# Editing a minibinder against a hemerythrin domain protein

The binder covers a mostly helical surface on the hemerythrin HHE cation binding domain-containing protein from Actinoplanes. A hydrophobic patch rich in proline and leucine is flanked by polar side chains, including two arginines.

Target sequence: MHPAMSSENGVHTLPEHLQAFALMHVGMRRDARRLVDAAPNVTPGTASALNSWWRQLHDVIDWHHRSEDDVLWPSLRALVPEFGAIEREMLHDHSALEESMAQVSANMRRSTGMAALAPAAHRFHQILVDHLRHEEAAIFPVLAGNLTIAQYTSIEQRIIGSAPPRVMSYLQPWMFDEADPSVTRQVGAGIPTPLRLLGNTLLRIRYQRTVDPVLALR

Starting binder sequence: MRRILRFLARFFRPYFDRAERNLDRALEELERRDPGSPETIEILRDYREYYRRLYRFFLAIVEEFDDD

The 68-residue binder meets this surface mainly through helix 2, with support from helix 1. All structures here are modeled, so read every effect on binding as a prediction. Each trial edits the binder and is compared with the parent sequence, the best design so far.

## Trial 1

What does L54→M/F57→S do in helix 2?

Result: The pair ranks higher and enters the parent sequence. M54 keeps leucine's contacts with target P192 and L195 and adds I160 and M168, while S57 gives up most of phenylalanine's packing. Binder Y15 gains a hydrogen bond to the backbone of target T193. Flexible methionine may fit the patch better, but neither edit is tested alone.

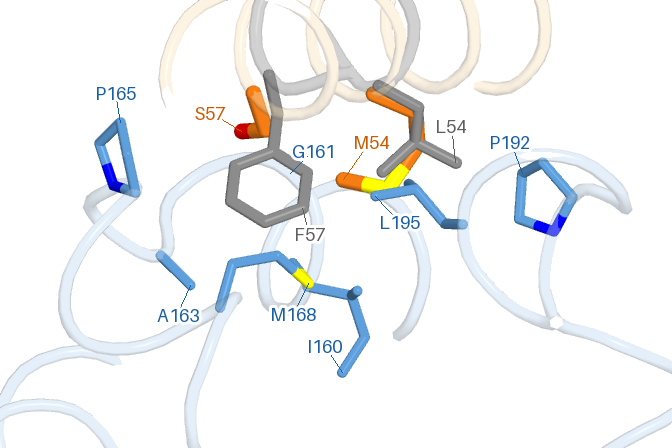
L54→M/F57→S near target I160, M168, P192 and L195, with old side chains gray, new ones orange and target residues blue. Dashes in these pictures mark polar contacts in a single prediction; the description keeps to bonds found in a majority of the models.

## Trial 2

How does E39→P, in helix 2, fare?

Result: Predicted affinity is lower, so the edit is dropped. Proline loses glutamate's hydrogen bond to target Q151, and binder Y15 loses its bond to target T193. Either loss could contribute.

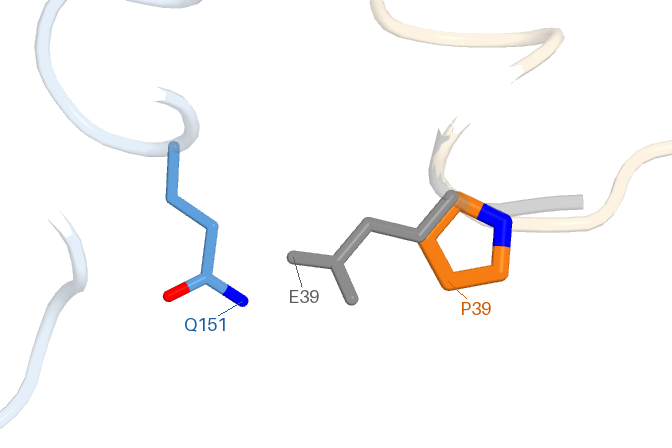
E39→P beside target Q151.

## Trial 3

What follows from F12→E/R53→A, one edit in each helix?

Result: The variant ranks lower and is set aside. Position 12 still touches target P194 and position 53 still touches G161, but binder I43 leaves target S154. Placing a charge against the hydrophobic patch is one plausible cost.

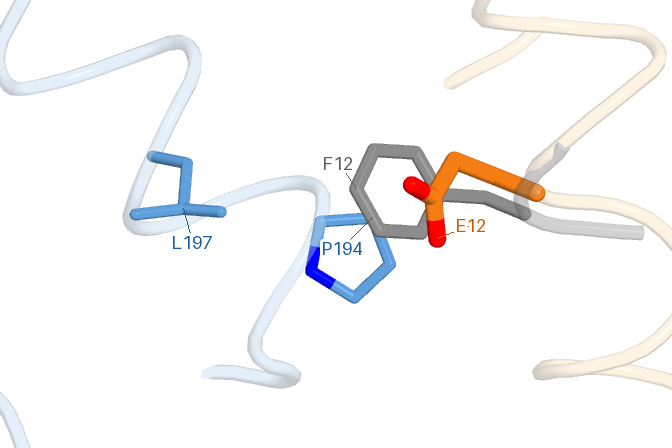
F12→E near target P194 and L197.

## Trial 4

What happens when I43→V/I61→V shortens two helix 2 side chains?

Result: The pair is far inferior by the score and is discarded. In the parent sequence, I43 rests on target A150 and S154, and I61 on target M168, S169, L198 and L203. Valine may underfill these sites, but the variant cannot be placed reliably.

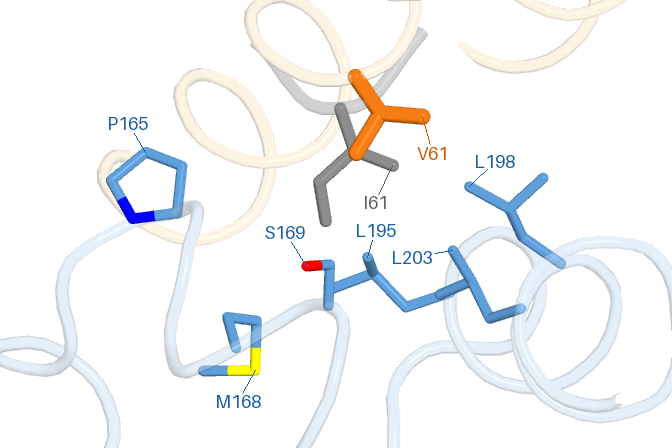
I61→V laid onto the earlier design's pose, near target M168, S169, L198 and L203.

## Trial 5

How does Y47→Q, in helix 2, compare?

Result: It is predicted to strengthen binding and is carried forward. Tyrosine lies against target Q157, whereas the smaller, polar glutamine only grazes it. The contacts do not explain the gain.

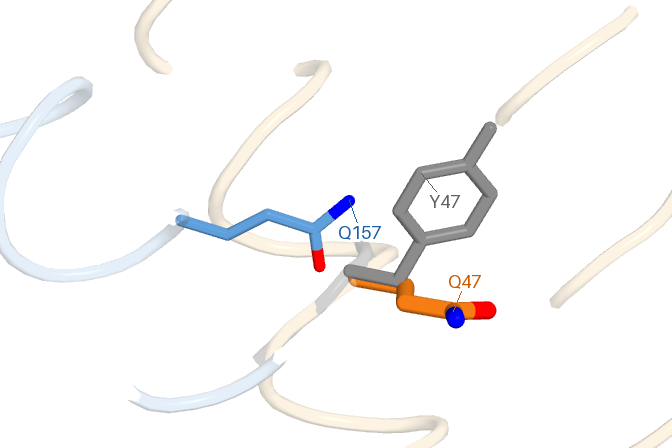
Y47→Q beside target Q157.

## Trial 6

What is the effect of Y15→N/E64→D, spanning both helices?

Result: The pair is predicted to be deleterious and is not kept. Y15 covers target P192, T193 and P194 and bonds to the T193 backbone; N15 makes no lasting contact. D64 retains the salt bridge to target R206, so suspicion falls on the lost ring.

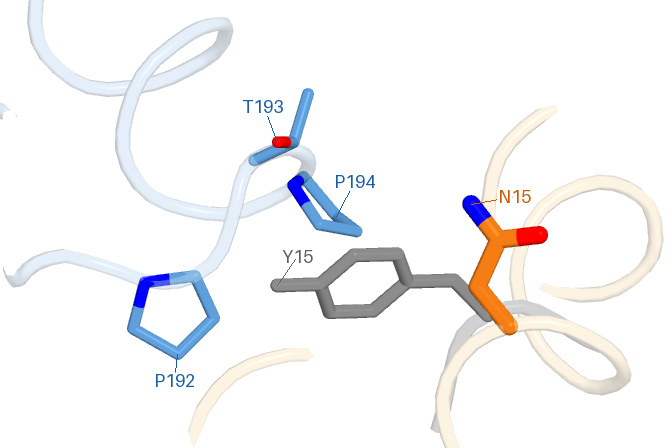
Y15→N near target P192, T193 and P194.

## Trial 7

What if Y50→H/Y51→N replaces adjacent tyrosines in helix 2?

Result: Predicted affinity is much lower, and the parent sequence stands. H50 still meets target Q157 and I160, but both positions lose P192. Binder E39, D46 and M54 also shed packing contacts. Aromatic rings stack well on proline, and these smaller, polar replacements may leave it uncovered.

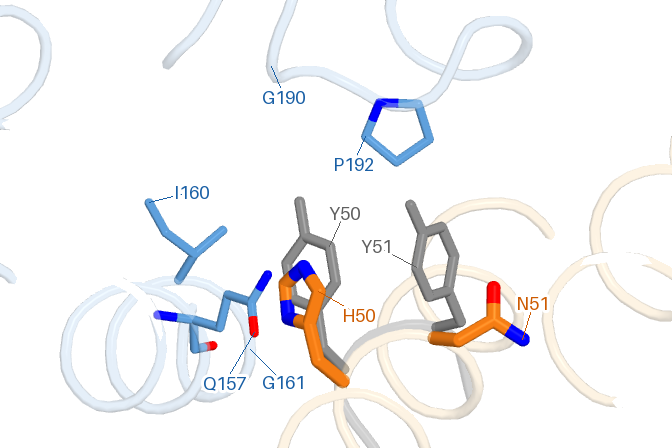
Y50→H/Y51→N near target Q157, I160 and P192.

## Trial 8

Where does Y15→W/R53→H rank?

Result: It ranks lower, so neither edit stays. W15 touches target P192 and P194 but loses T193, hydrogen bond included. H53 gains bonds to the target backbone at G161 and A163, while binder I61 leaves target M168. The losses apparently outweigh the new bonds.

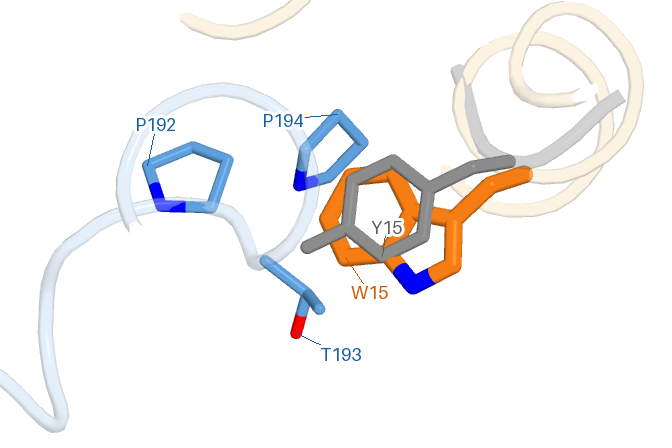
Y15→W near target P192, T193 and P194.

## Trial 9

What does Q47→Y/I61→M do in helix 2?

Result: The pair is predicted to weaken binding greatly and is dropped. Y47 contacts target T153 and Q157 but undoes the edit favored in trial 5. M61 loses isoleucine's contact with target L203, suggesting an additional cost from the unbranched shape.

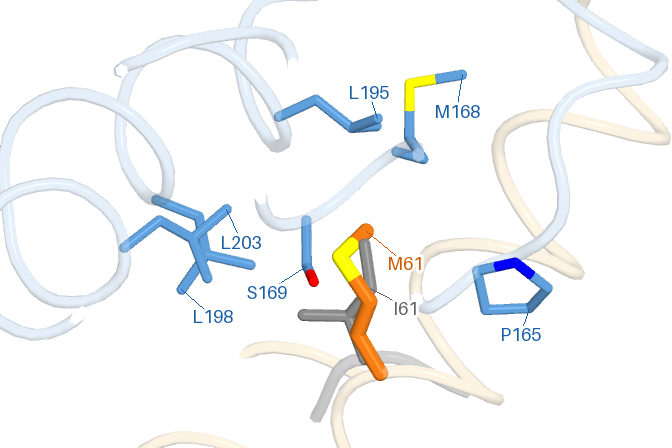
I61→M near target M168, S169, L198 and L203.

## Trial 10

How does the design respond to F58→P/E64→D in helix 2?

Result: It ranks far lower, leaving the parent sequence unchanged. Beforehand, F58 lies against target P194, L195 and L198, and E64 pairs with target R206; afterward, no dependable binding arrangement emerges. Proline removes the ring and, lacking a backbone NH, may disrupt the helix.

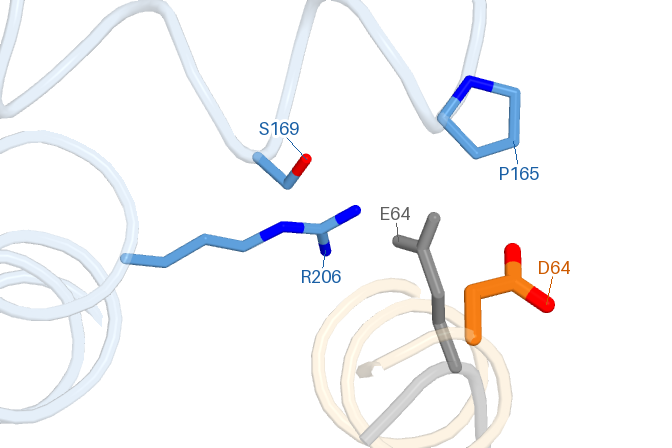
E64→D near target P165, S169 and R206.

## Trial 11

What does E64→D do alone?

Result: It is predicted to be neutral and is not adopted. Either acidic side chain forms the salt bridge with target R206. This points to Y15→N and F58→P as the main liabilities in trials 6 and 10.

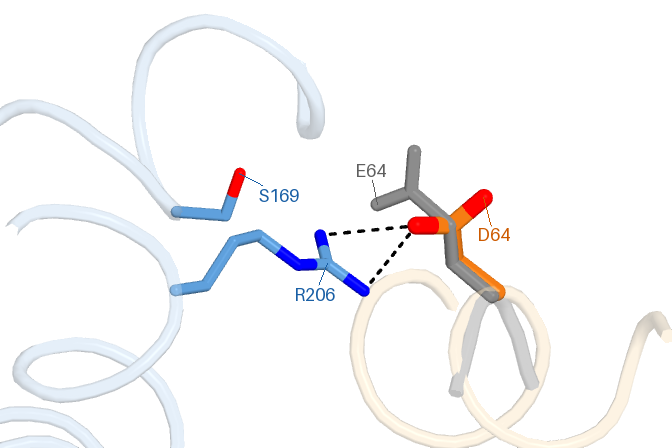
E64→D near target S169 and R206.

## Trial 12

What comes of Q47→T/Y50→L in helix 2?

Result: By the score, the variant is far inferior, and it is discarded. Q47 only skims target Q157, but Y50 spans target Q157, I160 and P192. Leucine may be a poor substitute for that flat ring, though the variant's placement is too uncertain to tell.

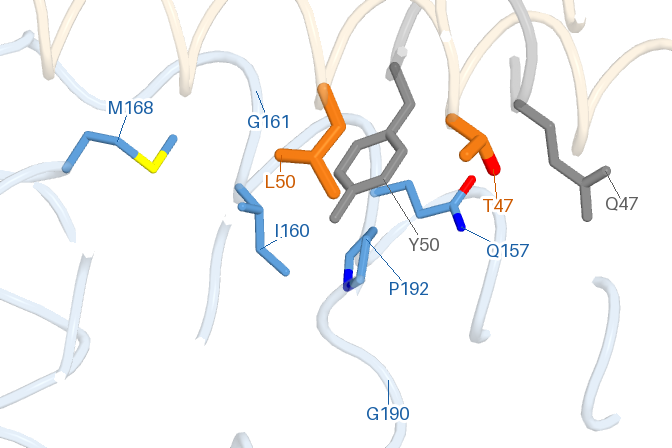
Q47→T/Y50→L near target Q157, I160 and P192.

## Trial 13

How does V62→L/F65→L fare near the end of helix 2?

Result: Predicted affinity is higher, and both edits join the parent sequence. V62 has no consistent target contact, but the longer L62 reaches target L198. L65 keeps target L202 and L203 and trades R206 for L198. Together they seem to mesh better with the target's leucines.

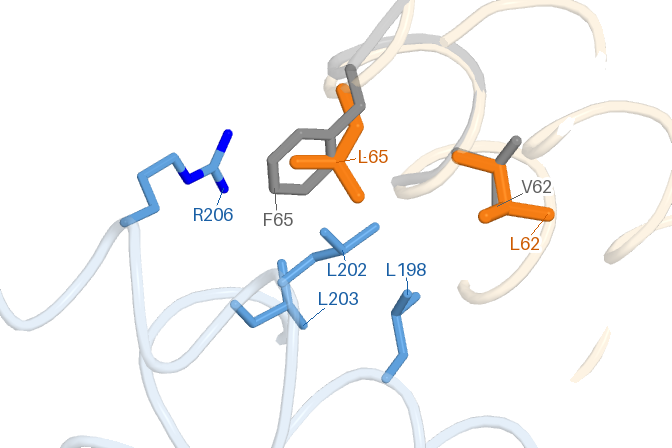
V62→L/F65→L near target L198, L202, L203 and R206.

## Trial 14

What happens when Y50→F removes a hydroxyl?

Result: The ranking is about the same, and Y50 stays. Phenylalanine preserves the contacts with target Q157, I160 and P192, although binder L65 loses target L198. The ring appears to matter more than its hydroxyl.

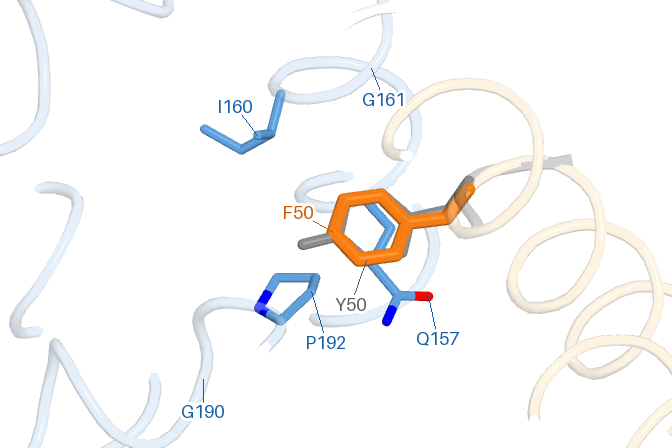
Y50→F near target Q157, I160 and P192.

## Trial 15

What is the effect of I61→Y in helix 2?

Result: It is predicted to be strongly deleterious and is rejected. Tyrosine keeps all of isoleucine's partners, adds target L195 and bonds to the backbone of target M168. These contacts do not explain the drop, though the bulky ring may strain the fit.

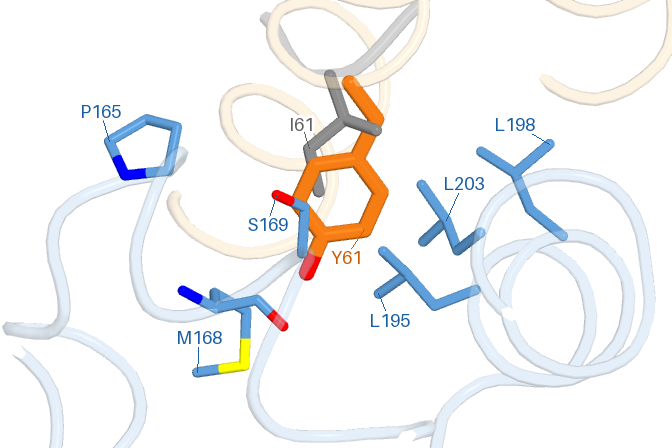
I61→Y near target M168, S169, L195, L198 and L203.

## Trial 16

How does D68→E, in the binder's terminal loop, compare?

Result: Predicted affinity is essentially unchanged, so D68 remains. Both residues form a salt bridge with target R206, suggesting that the extra length matters little.

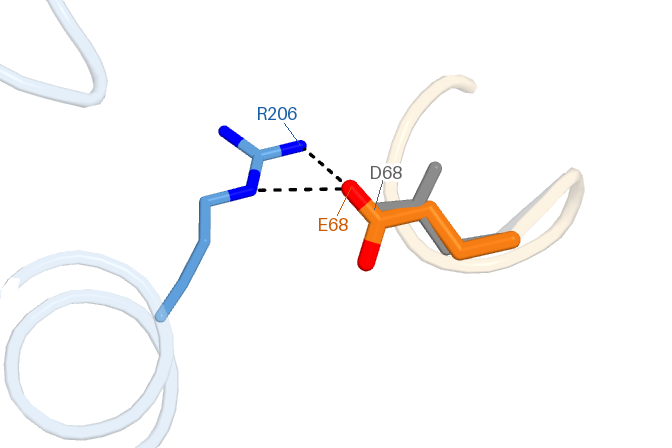
D68→E beside target R206.

## The best design

The design from trial 13 ranks far higher than the start and carries Y47→Q/L54→M/F57→S/V62→L/F65→L. Its interface is predicted with confidence.

Final sequence: MRRILRFLARFFRPYFDRAERNLDRALEELERRDPGSPETIEILRDQREYYRRMYRSFLAILEELDDD

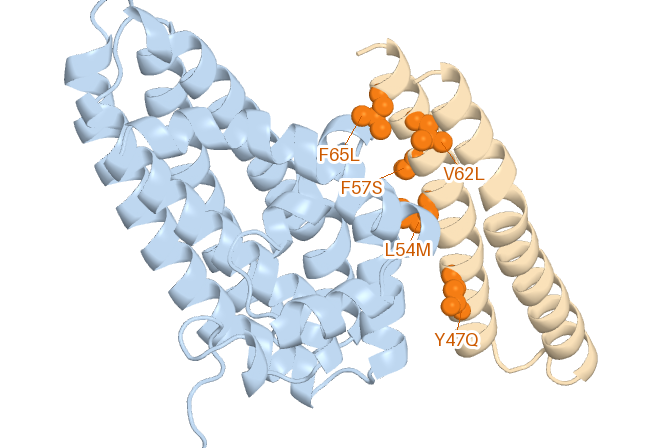
The final complex, with the target pale blue, the binder pale orange and side chains that differ from the start as orange spheres.

## What this target wants from a binder

The predictions favor aromatic rings around target P192 and P194, supplied by binder F12, Y15, F16, Y50, Y51 and F58. Tyrosine at 15 also bonds to the target backbone, while position 50 accepts phenylalanine. Aliphatic side chains at binder M54, I61, L62 and L65 cover target M168 and the nearby leucines, though much of the evidence for both groups comes from paired edits.

At the edges, the favored design pairs binder E39 with target Q151, binder D46 with target S154 and R158, and acids at binder 64 and 68, of either length, with target R206. Binder positions 47 and 57 need no ring.

The predictions argue against proline in helix 2, stripping rings from around the target's prolines, and replacing binder I61, especially with tyrosine. Added contacts alone do not guarantee higher predicted affinity.